# Nanobody design against an FeS cluster biogenesis domain-containing protein from Acetobacteraceae

Target sequence: MTQPTPFSVSESAANRIASVIAKKQATATPENPAPVAMRVSVEAGGCNGFQYLFTLIPAADIAADDTRIERNGALVVVDPASMDLLAGAELDFADKLMGAHFAVNNPNAASSCGCGTSFSVA

Starting nanobody binder (both chains numbered sequentially): QVQLQESGGGLVQAGGSLRLSCVASGRTENLSLTVWFRQAPGKERKFVAAIGRNVTLYAESVKGRFTISRDNAKNTVHLQMNSLKPEDTAVYYCHSVDLLRGAQYWGKGTQVTVSS

Folding the sequences together gives this model.
């Protein structure tokens, strides 16, 4: 089976991002633009050696070489370095009784925390 | 590459109605969120209403009186304003977001004046 290359965004994550962005856009002005997208990135740290970051960013912070994923009125961006660790992964949004959060389902992870916010590679 | 044009403003007596339109032209296929703001003289610009694919939001001060809607065939967003009050007097601006480019656009505004 061919390894999928792109990072994907679930419908639940896309809908949640679109809602949050709409609320942020209620504060926009021409002088102070509001965030337009969510950046998903990977950095060193966390309990398993790597962690995911989810950051709302303005248009000015989107780089030309970012990977862009659009779904259901949401825009998600991933930088090239993070894509090396996120290929084939999916951004999801879990709405459980005790809390709601973004998580990444990453087939490249050797282990992960139960919430999907950190991982290790073997 | 997108231009927004507001229209439908004018002078109306309190209790009256107006319907504003925000028409988008240019590369509009990826506009996904449109927001109406208003700015009264000497005041800061304030949120009025927003419409996205699965999202509709209203400022508390306009709930039940204003209705935002979208006509995708005409690339137009409408703001139906009923039961207008003098405090609704302002310049109304539309604002749209192009998701593919991450770009944001603003119209030049249309004046609404509500007399008592």
């Amino acid at each position: 089976m061919t390894q999928p290359t792109p990072f994907s965004v679930s419908e639940s994550a896309a809908n949640r991002i679109a809602s949050v962005i709409a609320k942020k856009q209620a504060t926009a002005t021409p002088e102070n633009p509001a965030p337009v997208a969510m950046r998903v990135s990977v950095e060193a740290g966390g309990c398993n050696g790597f962690q995911y970051l989810f950051t709302l960013i303005p248009a000015a912070d989107i780089a030309a070489d970012d990977t862009r994923i659009e779904r259901n009125g949401a825009l998600v961006v991933v930088d090239p370095a993070s894509m090396d660790l996120l290929a084939g992964a999916e951004l999801d949004f879990a709405d459980k009784l005790m809390g709601a959060h973004f998580a990444v389902n990453n087939p490249n992870a050797a282990s992960s925390c139960g919430c999907g916010t950190s991982f290790s590679v073997a | 590459q997108v231009q927004l044009q507001e229209s439908g403003g004018g002078l109306v007596q309190a209790g009256g109605s107006l319907r504003l339109s925000c028409v988008a032209s240019g590369r509009t296929e990826n506009l996904s969120l449109t927001v109406w703001f208003r700015q009264a003289p000497g005041k800061e610009r304030k949120f009025v209403a927003a419409i996205g694919r699965n999202v509709t939001l209203y400022a508390e001060s306009v709930k039940g009186r204003f209705t935002i809607s979208r006509d995708n065939a005409k690339n137009t967003v409408h703001l139906q304003m009923n039961s207008l009050k003098p405090e609704d007097t302002a310049v109304y601006y539309c604002h749209s977001v192009d998701l593919l480019r991450g770009a944001q656009y603003w119209g030049k505004g249309t004046q609404v004046t509500v007399s008592s």

Every structure and outcome here is a computed prediction, not a measurement.

## Step 1

Would you expect the binder edits L33R and L99R to destabilise the complex?

Yes, severe destabilisation is predicted. L33 in CDR1 lies against target helix residues A22 and Q25, and L99 in CDR3 against target E70, G73 and L75. The variant cannot be placed reliably, perhaps because charged arginines suit these largely nonpolar patches poorly. The starting design remains the running best.

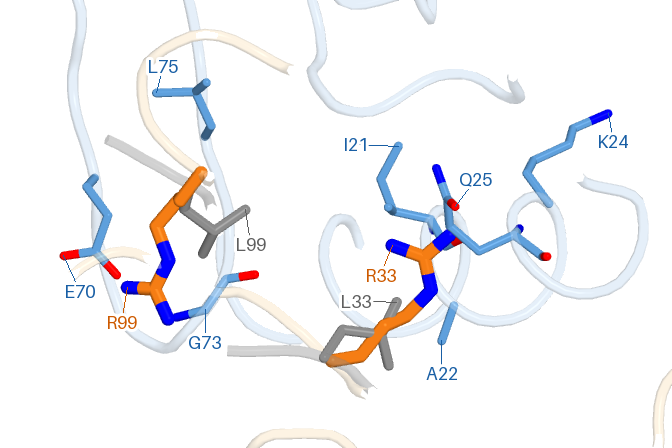
L33R and L99R, laid onto the earlier pose near target A22, Q25, E70 and L75, with old side chains gray, new ones orange and target residues blue. These views use one predicted model apiece and draw its polar contacts as dashes; the text goes by what most predictions agree on, which may be fewer bonds.

## Step 2

Are L33S and L57S together beneficial, detrimental or neutral?

Strongly detrimental, by prediction. Binder L33 and L57 (CDR2) both rest on target A22, and L57 also meets target K23. No dependable pose emerges, plausibly because small polar serines leave this helix uncovered. Both leucines stay.

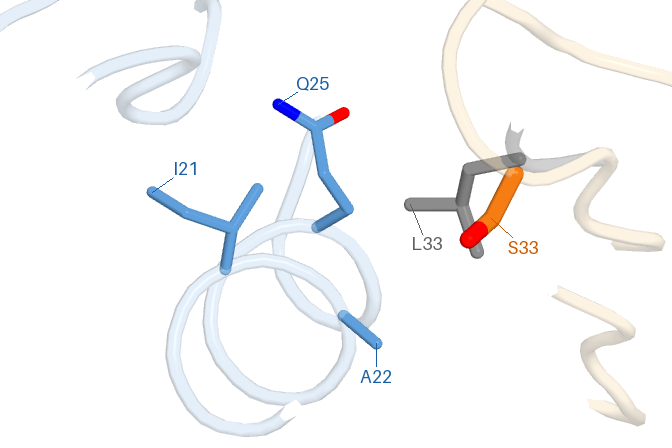
L33S, laid onto the earlier pose beside target I21, A22 and Q25.

## Step 3

Do L33N and G102M give better affinity than the running best has?

No, predicted affinity is far poorer, and both are dropped. Binder G102 in CDR3 only grazes target V36, A59, I62, R68 and L75, and the variant's contacts are uncertain. Each polar replacement of binder L33 has accompanied a large loss, suggesting a need for hydrophobic contact, though each came with another edit.

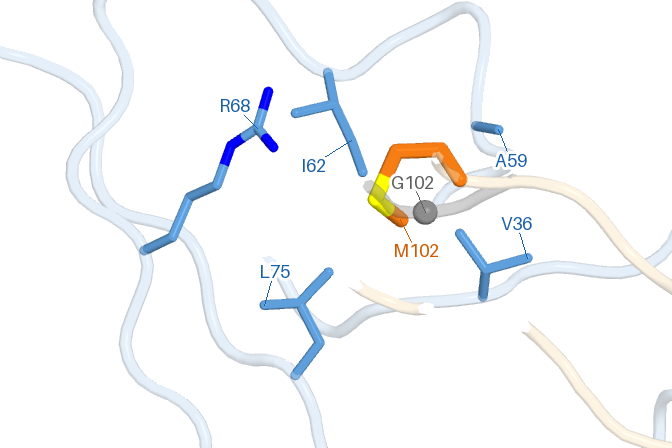
G102M among target V36, A59, I62, R68 and L75.

## Step 4

Do L99M and G102L leave the binder binding better or worse?

Worse, according to the model, so neither is kept. Binder M99 retains target G73 and L75 but trades E70 for A74, while binder L102 settles against target I62 and R68. Contact with target Q25 shifts from binder V97 to V35. These changes do not clearly explain the decline.

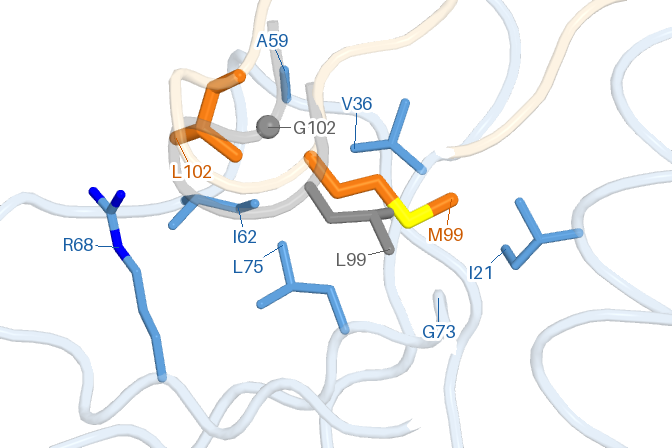
L99M and G102L with target I62, R68, G73 and L75.

## Step 5

Is binding gained or reduced with G102L and Q104W?

Predicted binding is greatly reduced. In the running best, which stands, binder Q104 in CDR3 hydrogen-bonds to the backbone of target A34 and touches target V36. The variant has no trustworthy pose. Tryptophan may lose that bond or crowd the site, but its effect cannot be separated from the leucine's.

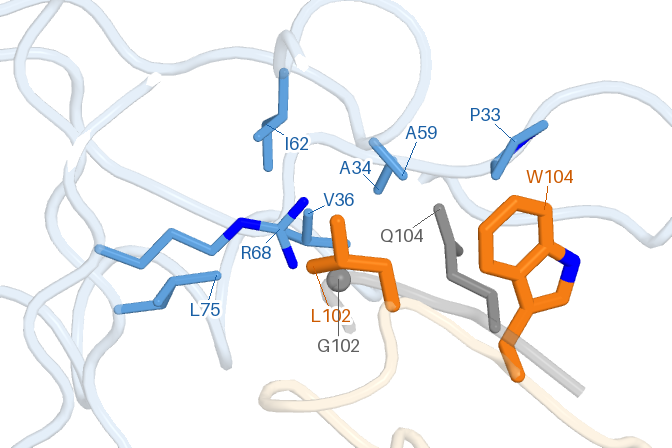
Q104W and G102L near target A34, V36, I62 and R68.

## Step 6

True or false: R53D and H95Q would boost affinity.

False; expected affinity falls sharply, and both are discarded. Binder R53 in CDR2 leans on target N72, and binder H95 in CDR3 hydrogen-bonds to target Q25. With the new pose unresolved, either the charge reversal or a disturbed hydrogen bond could be responsible.

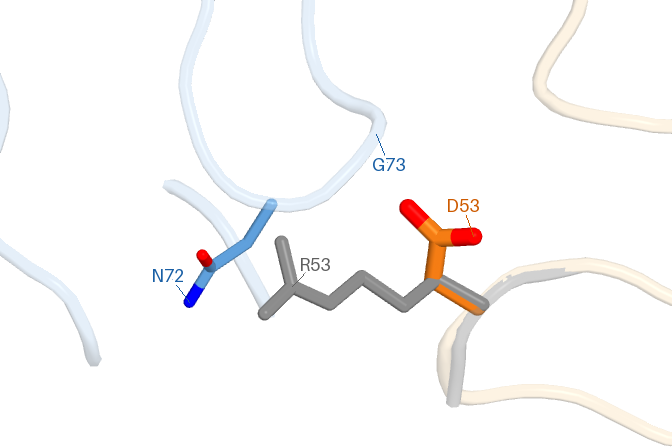
R53D, laid onto the earlier pose beside target N72 and G73.

## Step 7

Would you expect N54K and G102L to destabilise the complex?

No, the complex is predicted to be stabilised. Binder N54 in CDR2 only brushes target N15, whereas K54 forms a salt bridge with target E11 and touches target N72. Binder L102 supplies a nonpolar side chain against target I62 and R68. These gains may together outweigh the loss of binder V97's contact with target Q25 and binder L99's with target E70. This becomes the running best.

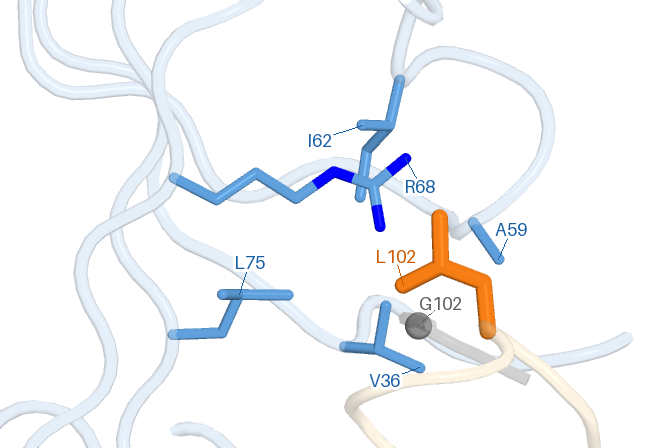
G102L among target V36, A59, I62, R68 and L75.

## Step 8

Which label fits S32E and V35L: beneficial, detrimental or neutral?

Beneficial, in the model. In CDR1, binder S32 scarcely reaches target G73, while E32 rests on it, albeit near the like charge of target E70. Binder L35 keeps valine's contact with target Q25, and binder V97 regains its own. Fuller packing may outweigh the repulsion, though neither edit is tested alone. Both join the running best.

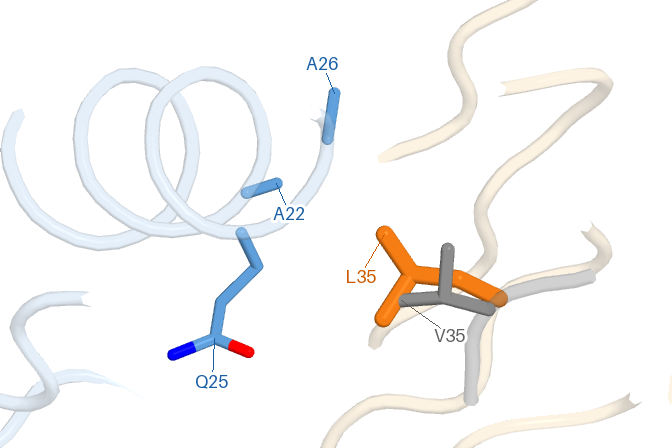
V35L beside target A22, Q25 and A26.

## Step 9

Do K54N and L99I improve on the running best's affinity?

No, predicted affinity is about equal, so neither is adopted. Binder N54 exchanges the salt bridge to target E11 for a hydrogen bond to target N15. Binder I99 adds target A74 to G73 and L75, and binder L100 picks up target E70. The salt bridge therefore seems replaceable, at least alongside these new contacts.

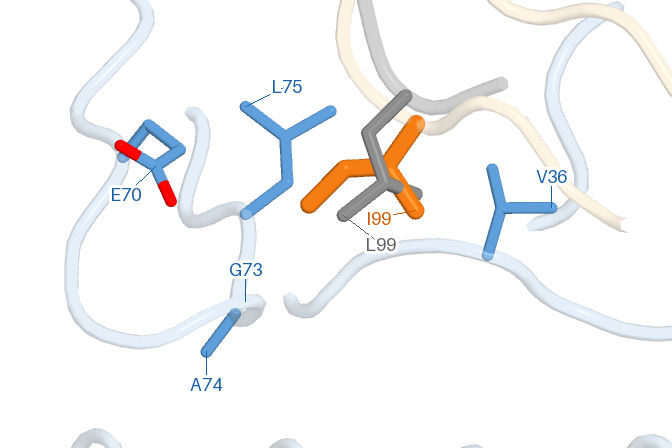
L99I with target E70, G73, A74 and L75.

## Step 10

With V55I and L99I, does the binder hold the target more tightly or more loosely than the running best does?

Neither; modelled binding is about the same, and the running best stands. In CDR2, binder I55 keeps valine's contact with target S19 but loses target A18. Binder I99 again adds target A74, and binder L100 meets target E70. Binder K54 lets go of target N72, and binder L102 of target R68, so gains and losses may cancel.

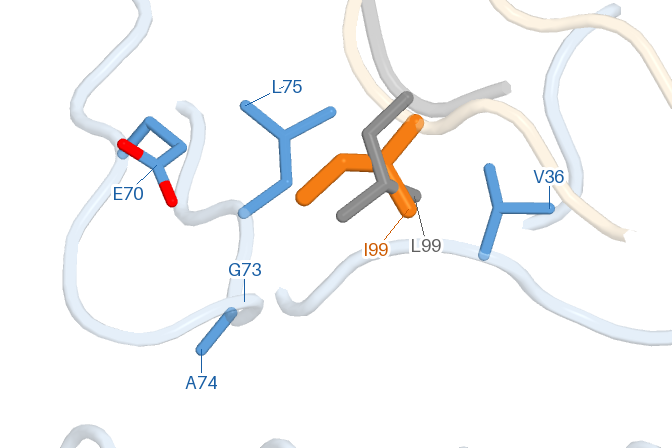
L99I near target V36, G73, A74 and L75.

## Step 11

Is binding gained or reduced with V55Y and V97Y?

Predicted binding drops steeply, and both valines stay. Binder Y55 adds target A22 to A18 and S19, and hydrogen-bonds to the A18 backbone. In CDR3, binder Y97 keeps target Q25 and adds target V36. The extra contacts do not explain the loss, although two bulky rings might strain the fit.

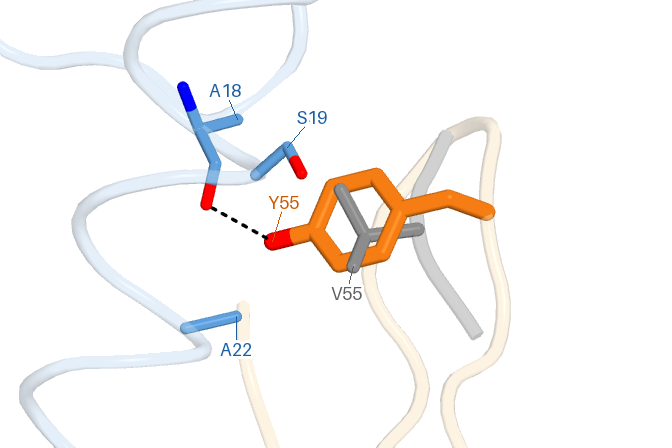
V55Y against target A18, S19 and A22.

## Step 12

True or false: K54R and V55L would raise affinity.

False; computed affinity stays roughly level, so neither is carried forward. Binder R54 reproduces lysine's salt bridge with target E11 and its contact with target N72. Binder L55 adds target A22 to A18 and S19. Both edits preserve the side chain's character, which probably explains the tolerance.

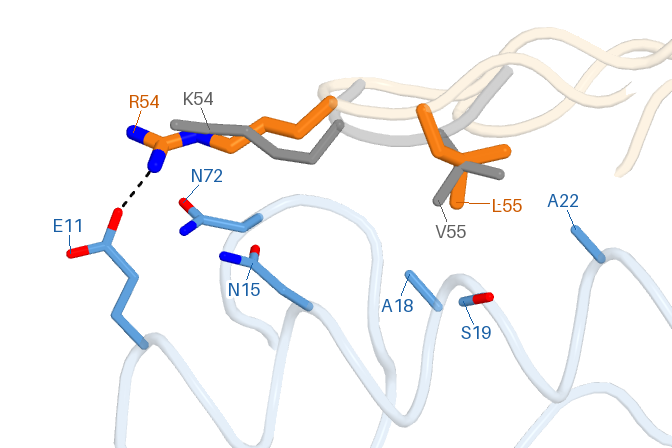
K54R and V55L with target E11, A18, S19, A22 and N72.

## Step 13

Would you expect L35F and K54V to destabilise the complex?

Yes, a large loss of stability is predicted, and both are rejected. The model finds no convincing placement. Phenylalanine may be too large where binder L35 meets target Q25. Valine at binder position 54 also cannot make the polar contacts that lysine, arginine or asparagine offer to target E11 or N15.

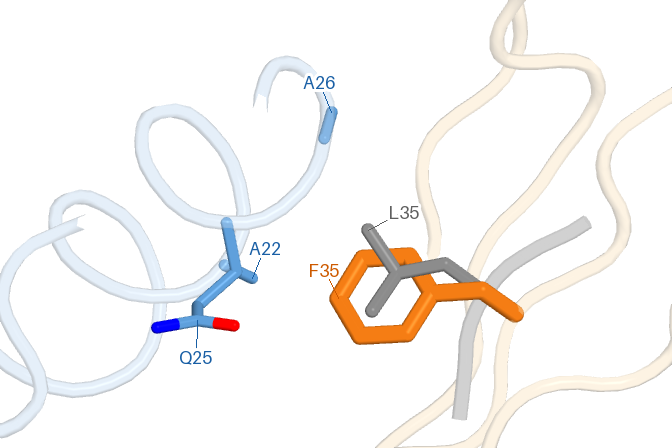
L35F beside target A22, Q25 and A26.

## Step 14

Would you call L35T and Q104N beneficial, detrimental or neutral?

Detrimental, by prediction, so the running best holds. Unlike leucine, binder T35 hardly reaches target Q25. Binder Q104 by now only skims target Q25, P33, A34 and V36, and N104 skims just P33. Binder F37 gains contact with target Q25, but binder H95 loses its hydrogen bond there and binder V97 its packing. A looser hold on that glutamine is a plausible cause.

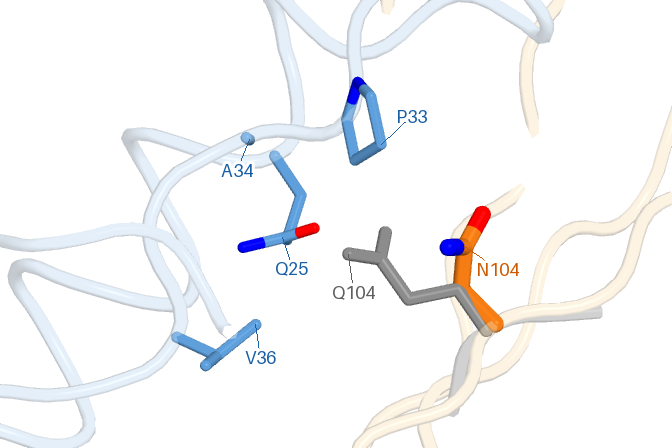
Q104N near target Q25, P33, A34 and V36.

## Step 15

Do L35F and V97T give better affinity than the running best has?

No, expected affinity is much poorer, and neither is retained. Binder L35 and V97 both press on target Q25, and replacing them leaves the pose uncertain. A second large loss involving binder F35 fits the idea of crowding, though the polar threonine could contribute.

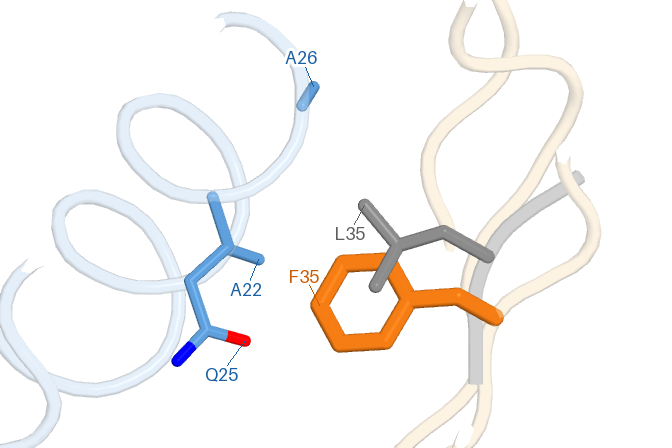
L35F with target A22, Q25 and A26.

## Step 16

Is the binder better or worse off with E32Q and L102W?

Far worse, the model predicts, so both are dropped. Binder Q32 keeps target G73 and removes the like-charge pairing with target E70. Binder W102 adds target A59 to I62 and R68. These apparently favorable changes leave the loss unexplained, though tryptophan may be oversized here.

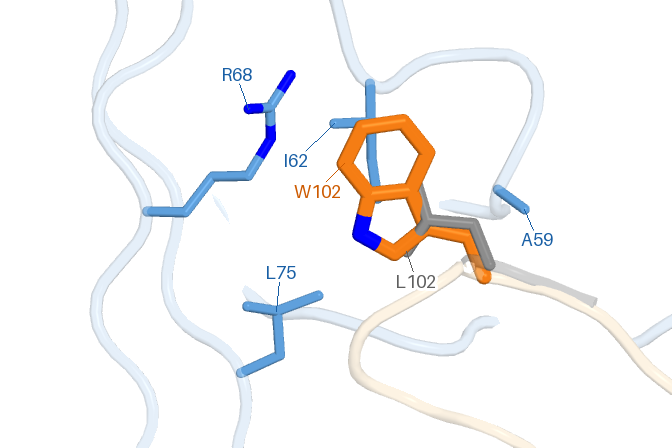
L102W among target A59, I62, R68 and L75.

## The overall best design

The best design comes from step 8 and carries S32E, V35L, N54K and G102L. It is predicted to bind better than the start, with moderate confidence in its interface.

Final sequence: QVQLQESGGGLVQAGGSLRLSCVASGRTENLELTLWFRQAPGKERKFVAAIGRKVTLYAESVKGRFTISRDNAKNTVHLQMNSLKPEDTAVYYCHSVDLLRLAQYWGKGTQVTVSS

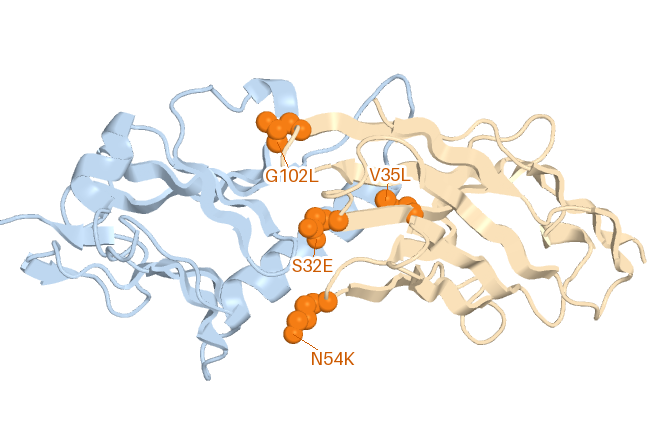
The whole final complex, with the target pale blue, the binder pale orange and side chains that differ from the start as orange spheres.

## What this target wants from a binder

The predictions favor medium-sized aliphatic side chains along the target helix bearing A22 and Q25. Binder L33 and L57 cover target A22, while binder L33, L35 and V97 surround target Q25 and binder H95 hydrogen-bonds to it. Binder framework residues F37 and F47 meet target A26, and binder R45 and W106 meet the following loop, though none of these four was varied.

Elsewhere, the model favors leucine or isoleucine at binder 99 against target G73 and L75, and leucine at binder 102 against target I62 and R68. Binder 55 accepts valine, isoleucine or leucine. Binder 54 appears to need a polar side chain that reaches target E11 or N15, whether lysine, arginine or asparagine. Binder R53 on target N72 and binder E32 on target G73 seem worth keeping, the latter despite its acidic neighbor.

The predictions disfavor polar replacements for the binder's packing leucines, and aromatic rings at binder 35, 55, 97, 102 and 104, even where they add contacts. Because every edit came in a pair, these preferences for individual positions remain inferences.